The target is a conserved domain protein from Clostridium.

Target sequence: MKSVIKILNMNSQKDSKKIQNILIHSTGVIASQTSLIKKEVTVVYDDLSIKIEKIIELIEDLGYLVI

Starting nanobody (VHH), numbered sequentially along the chain: QVQLVESGGGLVQAGGSLRLSCAASGRTSSLYGMGWFRQAPGKEREIVGAIRWSNDITYYADSVRGRVTISRDYAQNTVYLQMNSLKPEDTAVYYCAADTGRLGFRRFVSGEPDYWGQGTQVTVSS

Co-folded model of the target and the binder:
């Protein structure tokens, strides 16, 4: 599965690194890539291991605004 | 089910301020968040902003950024929309909305939250 998640308050490389770090340590997440210009993270994941709702919850629990 | 009741609408002069309230009742523990929409005559309903129920993270549409504040009263299950520096273009019916989805603010931004109030009229005179 591949999903694009928009994150309005991902404003710096520090934010990008926090988000990528939580995702890379999550079982079922295969890859992620951020774009600070688009304010997006693209996530490749195994939807038998993890659902998009959980991925969004992980990002929100860091204090980020997902739209 | 969740019921939403708005109050605080009315007539205000341009440059003025107004605070809208929305009381939520019913199964509010399942809410992701609450927010505000508006619909001006002849226009599509648009998001004004939203607040996440669990931690008060807020989203604001660009058209109102810097002029509105969304806050809540945990004890009364009430969400407020404080609007400042009002313009005639802010004239609309304002709707409270609530959502149980787990997809962040996506359903608010797309205009598809689960529950809606009946709306309250805000009129800004020049």
């Amino acid at each position: 599965m591949k999903s694009v998640i928009k994150i309005l308050n991902m404003n710096s490389q520090k934010d990008s690194k926090k988000i990528q770090n939580i995702l890379i340590h999550s079982t079922g997440v295969i890859a992620s890539q951020t774009s600070l210009i688009k304010k997006e993270v693209t996530v490749v994941y195994d939807d038998l291991s993890i659902k998009i709702e959980k991925i969004i919850e992980l990002i929100e629990d860091l204090g980020y605004l997902v739209i | 089910q969740v019921q939403l009741v708005e109050s605080g609408g009315g007539l205000v002069q341009a440059g003025g301020s107004l605070r809208l309230s929305c009381a939520a009742s019913g199964r509010t523990s399942s809410l992701y968040g609450m927010g505000w929409f508006r619909q001006a005559p002849g226009k599509e309903r648009e998001i004004v902003g939203a607040i996440r129920w669990s931690n008060d993270i807020t989203y604001y549409a660009d058209s109102v950024r810097g002029r509105v504040t969304i806050s809540r009263d945990y004890a009364q299950n009430t969400v407020y929309l404080q609007m400042n520096s009002l313009k005639p273009e802010d004239t609309a019916v304002y709707y409270c909305a609530a959502d149980t989805g787990r997809l962040g603010f996506r359903r608010f931004v797309s205009g598809e939250p689960d529950y809606w109030g009946q709306g309250t009229q805000v009129t800004v005179s020049s």

All structures and binding outcomes here are computed predictions, and none has been measured experimentally.

Predicted binding under R102L/R106I is severely impaired relative to the starting design, which remains the template for further mutation. In the template's CDR3, R102 lies against target E53 and R106 against target I67. The mutant cannot be placed reliably on the target. Losing two positive charges near an acidic surface may be responsible, but the two mutations cannot be separated.

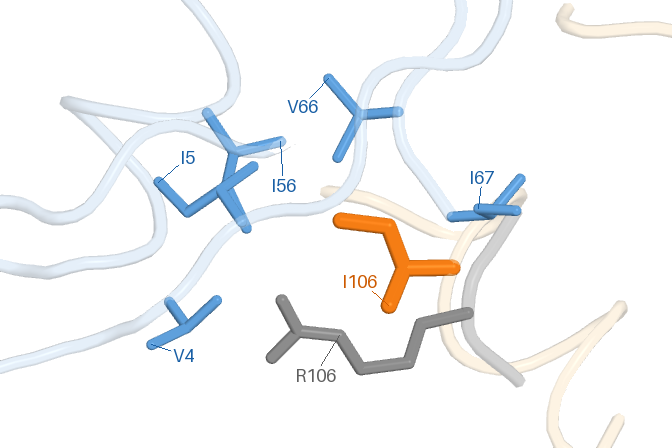
R106I, with the mutant overlaid on the template's pose near target V4, V66 and I67; the old side chain is gray, the new one orange and the target's residues blue. Throughout, dashed lines are the polar contacts of just the one model drawn; the description keeps to bonds found in a majority of the models.

The mutant containing L103V is predicted to bind more loosely than the template. L103, in CDR3, rests against E53 and I56 on the target helix, whereas the valine mutant has no dependable pose. Valine is shorter and branches next to the backbone, so it probably cannot reach the helix as leucine does.

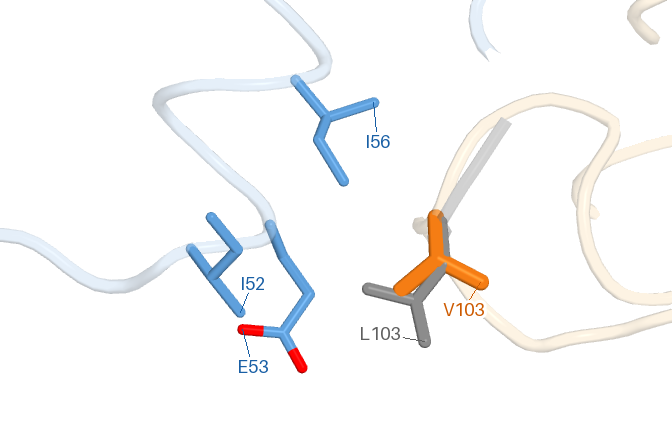
L103V beside target I52, E53 and I56.

The modelled interface of R52F is likely much worse than that of the template. R52, in CDR2, contacts target E60 and forms salt bridges with both E60 and D61. With phenylalanine there, the model finds no convincing arrangement. An uncharged ring cannot pair with these carboxylates, which plausibly accounts for the loss.

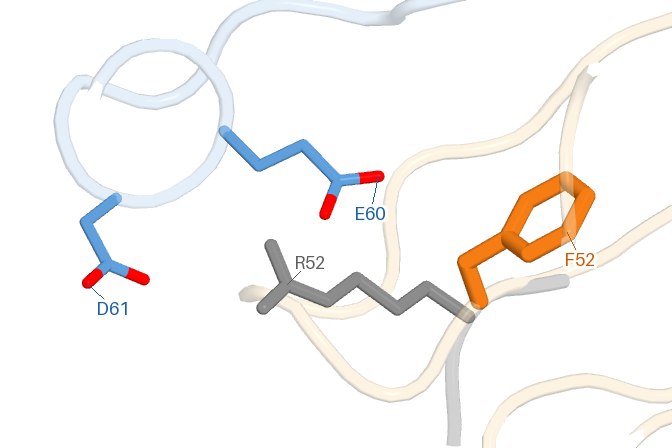
R52F, overlaid on the template's pose, beside target E60 and D61.

With N55K/G101S, binding rises according to the model, and this mutant becomes the template. N55, in CDR2, only grazes target E60, while K55 forms a salt bridge with target D61. Position 101, in CDR3, makes no consistent contact as either glycine or serine. Binder I57 gains contact with target E60, and R106 gains a hydrogen bond to the backbone of target V4. Meanwhile, Y32 in CDR1 loses its hydrogen bond to E60, and R52 loses its packing on E60 and its bridge to D61. The added charge beside the acidic helix is a plausible cause of the gain, although G101S may also contribute.

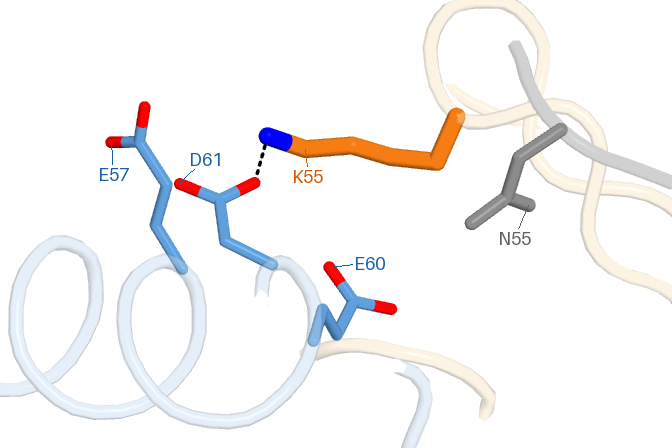
N55K near target E57, E60 and D61.

Computed binding under I57L is improved, and the mutation is carried into the template. Binder I57, in CDR2, contacts target E60 and L65; leucine keeps both and also touches G63. Y32 recovers its hydrogen bond to target E60, and R52 packs against that residue again. Leucine branches farther from the backbone than isoleucine, which may fit better where the target helix gives way to a loop.

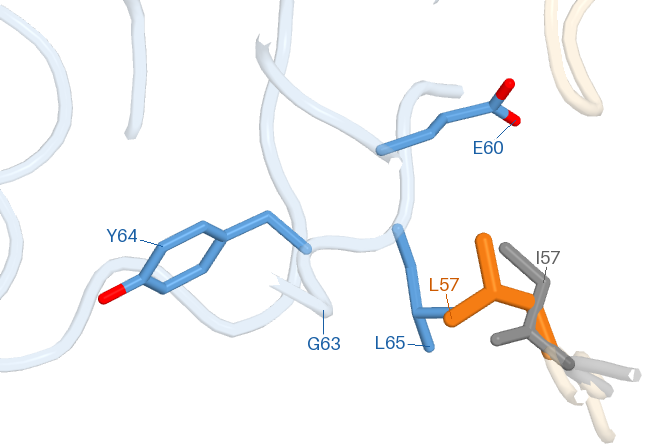
I57L beside target E60, G63, Y64 and L65.

The mutant containing D56G/D114S is expected to bind more tightly and becomes the new template. Neither position 56 in CDR2 nor position 114 in CDR3 holds a stable contact with the target, before or after mutation. The Y32 hydrogen bond to target E60 is lost, so the contacts do not explain the gain. Removing two negative charges may reduce repulsion from the acidic site, or glycine may relax the CDR2 turn.

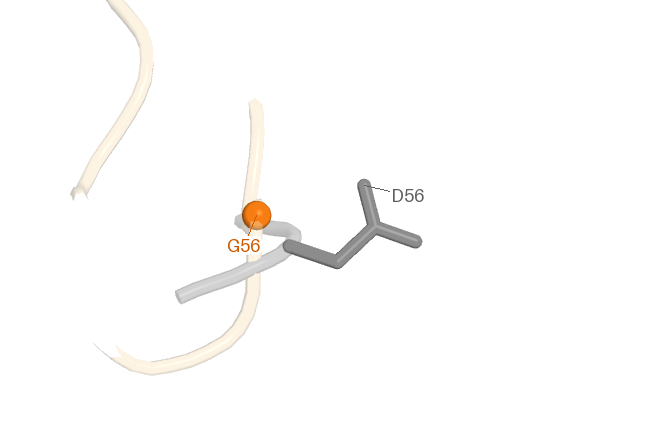
D56G, with no target residue close enough to be drawn.

The predicted interface of Y59F is about as good as that of the template, which is kept with its tyrosine. Either ring at this CDR2 position lies against target L8 and I67, and the mutant adds a hydrogen bond from binder S54 to target D61. The ring appears to supply the useful contact with these nonpolar side chains, while the hydroxyl matters little.

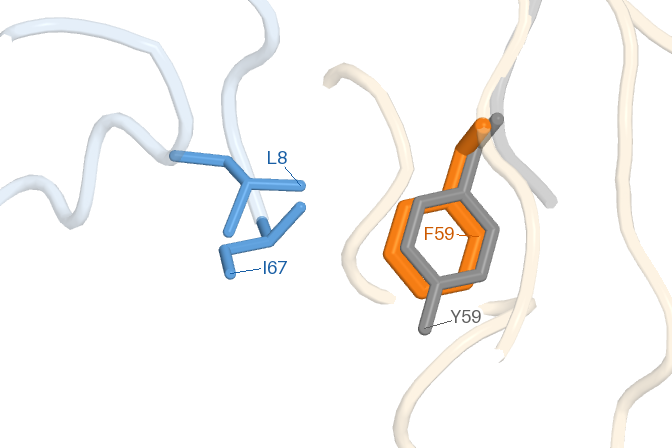
Y59F beside target L8 and I67.

With L103S/F105W, modelled binding drops sharply, and the template is unchanged. Serine gives up the contacts of L103 with target E53 and I56. F105, in CDR3, covers target L65, V66 and I67 and shares a backbone-to-backbone hydrogen bond with V66; tryptophan still hydrogen-bonds to the V66 backbone but packs only against I67. The binder shifts: Y59 meets target L65, R102 leaves E53 for I56 and the I67 backbone, and R106 loses its bond to V4. These new contacts apparently do not make up for the lost nonpolar packing, though the share of each mutation is unknown.

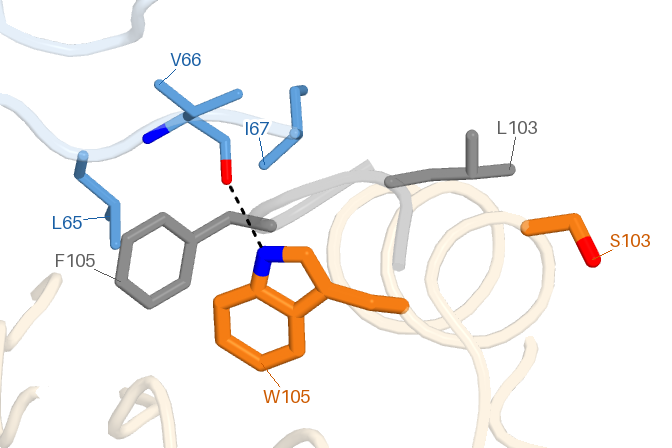
L103S/F105W near target L65, V66 and I67, with the old binder overlaid on the new pose.

Predicted binding under K55N/T58A is impaired, so neither mutation is retained. K55 in the current template rests against target D61, whereas asparagine hydrogen-bonds to the backbone of target E60. Position 58, also in CDR2, only brushes target L65 as threonine or alanine. The R106 bond to target V4 disappears. The result agrees with a preference for positive charge at position 55, but an effect of T58A cannot be excluded.

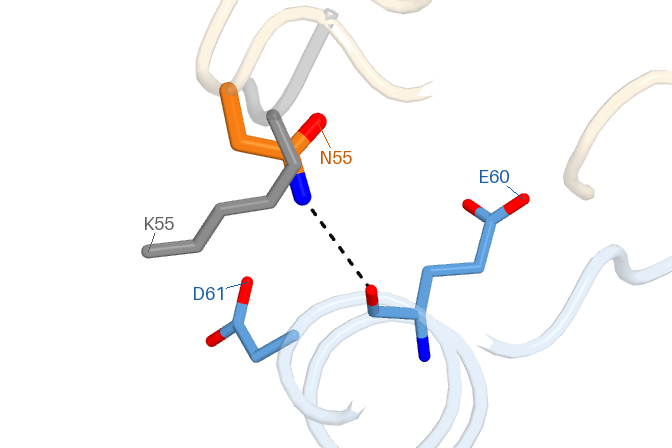
K55N beside target E60 and D61.

The mutant containing K55N/L57G is predicted to bind far more loosely than the template. N55 trades the lysine's contact with target D61 for a glancing one with E60, and glycine gives up the packing of L57 on target E60, G63 and L65. F105 also loses touch with L65. Y32 regains its hydrogen bond to E60 and R52 its salt bridge to D61, without rescuing the mutant. The drop is larger than with K55N/T58A, suggesting that removing the leucine side chain is costly.

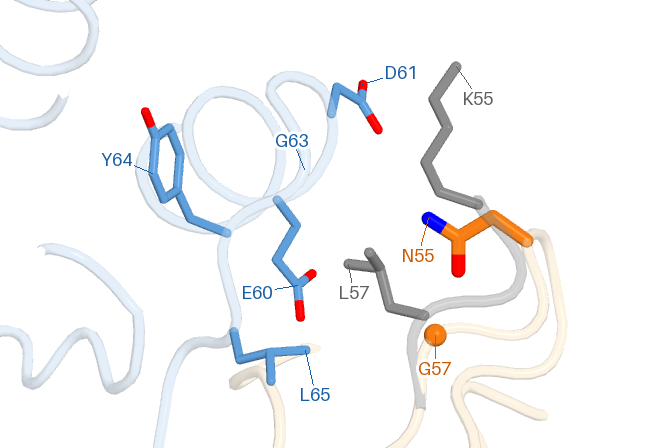
K55N/L57G near target E60, D61, G63, Y64 and L65.

The computed interface of R52K/V109F is likely far poorer than that of the template. Lysine keeps the salt bridge that R52 makes with target E60 and also packs against it. In CDR3, F109 contacts target I67 just as V109 does. The R106 hydrogen bond to target V4 is lost, but the contacts otherwise do little to explain so large a drop. Lysine may be an imperfect substitute for arginine's broad guanidinium group, or phenylalanine may crowd the loop.

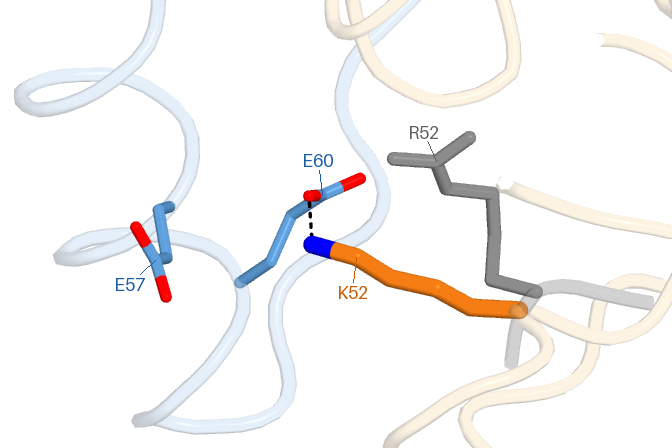
R52K near target E57 and E60.

With G104Y/F105M, binding falls steeply in the model, and the template stands. G104, in CDR3, sits in light contact with target I56, E60 and V66, next to the F105 contacts with L65, V66 and I67. The mutant yields no trustworthy pose. There may be no room for tyrosine at position 104, and flexible methionine may replace the phenyl ring poorly; either could account for the result.

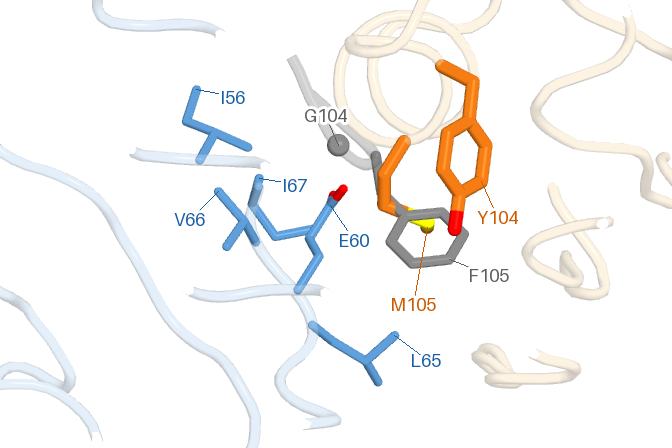
G104Y/F105M near target I56, E60, L65, V66 and I67.

Predicted binding under F105N is greatly impaired. The mutant has no well-defined position on the target, in contrast to the close packing of F105 along target L65, V66 and I67. Asparagine could in principle make the same backbone hydrogen bond to V66, so this single mutation points to the side chain. A small polar amide is probably a poor match for this nonpolar stretch.

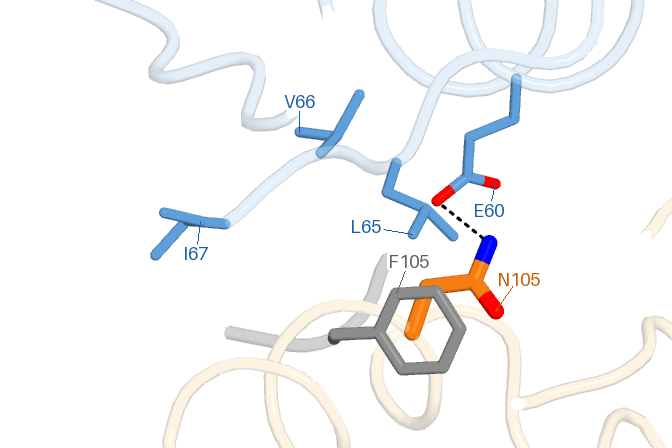
F105N beside target E60, L65, V66 and I67.

The mutant containing L57I/G104V is expected to bind much more loosely than the template. L57 contacts target E60, G63 and L65, and G104 skims I56, E60 and V66, but the mutant's placement is too uncertain to assign contacts. Reverting to isoleucine presumably gives back the earlier gain, yet earlier templates dock with I57. Suspicion therefore also falls on valine, which could clash with the target or disfavor a loop conformation that glycine allows.

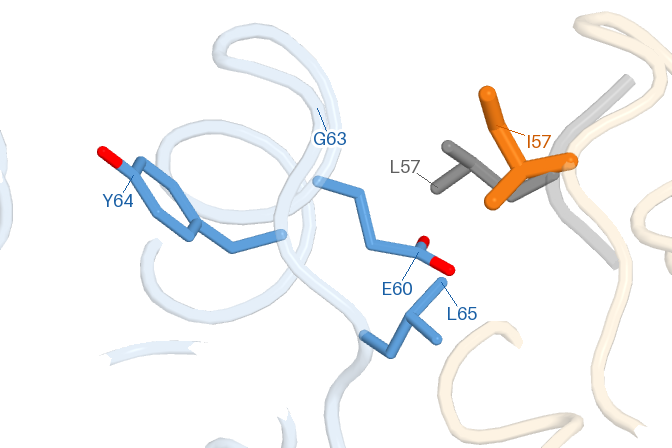
L57I, overlaid on the template's pose, beside target E60, G63, Y64 and L65.

The modelled interface of S54H/L57G is likely much weaker than that of the template. S54, in CDR2, makes marginal contact with target E60, and histidine makes no lasting contact at all. Glycine reduces the packing of L57 on target E60, G63 and L65 to a faint touch on L65. Both mutants carrying L57G thus fare badly, which supports a need for a side chain here, although neither isolates the mutation.

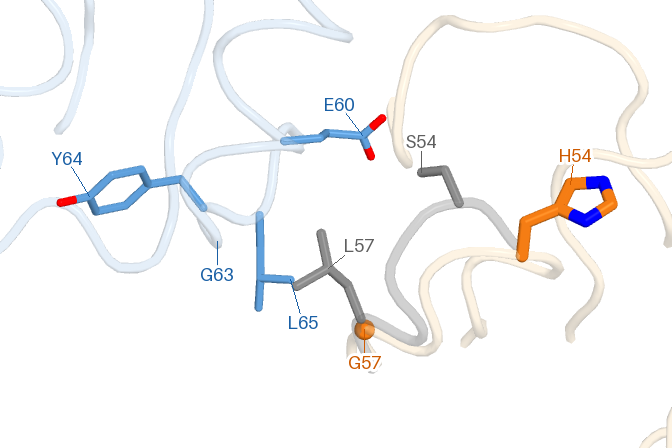
S54H/L57G near target E60, G63, Y64 and L65.

With R52K/L103W, predicted binding drops heavily, and the template is again retained. The mutations affect the R52 salt bridge to target E60 and the L103 contacts with target E53 and I56, and no reliable pose emerges. Lysine at position 52 still permits a pose in R52K/V109F, so tryptophan may be too bulky against the helix. R52K may nevertheless contribute, since both mutants containing it fall far below the template.

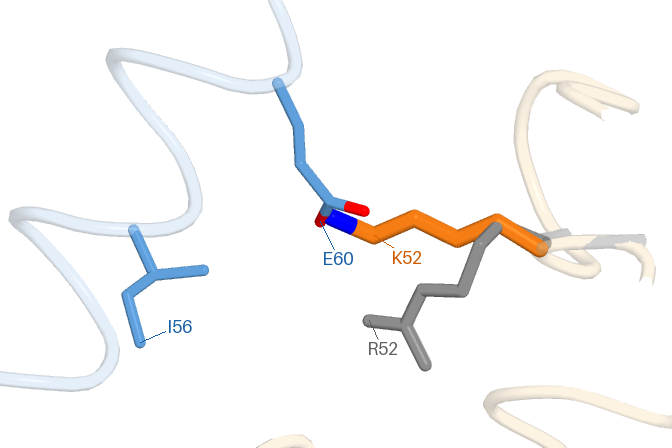
R52K, overlaid on the template's pose, near target I56 and E60.

The best design overall carries N55K/D56G/I57L/G101S/D114S. It is predicted to bind far better than the starting nanobody, and its interface is modelled with confidence.

Final sequence: QVQLVESGGGLVQAGGSLRLSCAASGRTSSLYGMGWFRQAPGKEREIVGAIRWSKGLTYYADSVRGRVTISRDYAQNTVYLQMNSLKPEDTAVYYCAADTSRLGFRRFVSGEPSYWGQGTQVTVSS

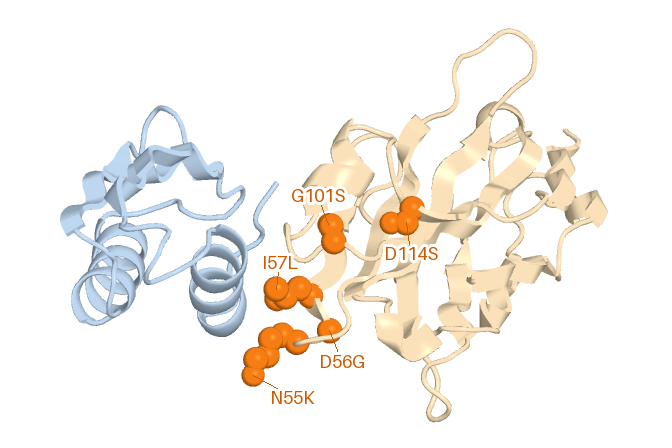
The final complex, with the target in pale blue, the binder in pale orange and the side chains that differ from the start as orange spheres.

The predictions favor a binder that brings positive charge to the target's acidic helix and nonpolar side chains to the loop that follows it. On the helix, binder R52 forms a salt bridge with target E60, K55 lies against D61, R102 against E53, and L103 against E53 and I56. Along the loop, binder L57 spans target E60, G63 and L65, while F105 covers L65 through I67 and pairs with the V66 backbone. Y59, R106 and V109 also gather around target I67, with Y59 reaching L8 and R106 bonding to the V4 backbone.

Single mutations support arginine over phenylalanine at binder position 52, leucine over isoleucine at 57, leucine over valine at 103 and phenylalanine over asparagine at 105. Tyrosine and phenylalanine serve about equally at 59. Paired mutations suggest, less firmly, keeping lysine at 55, arginines at 102 and 106, glycine at 104 and valine at 109, and omitting the aspartates at 56 and 114. The predictions disfavor removing positive charges that face the helix, shrinking the nonpolar side chains at 57, 103 and 105, and adding bulk to the CDR3 residues that meet the target.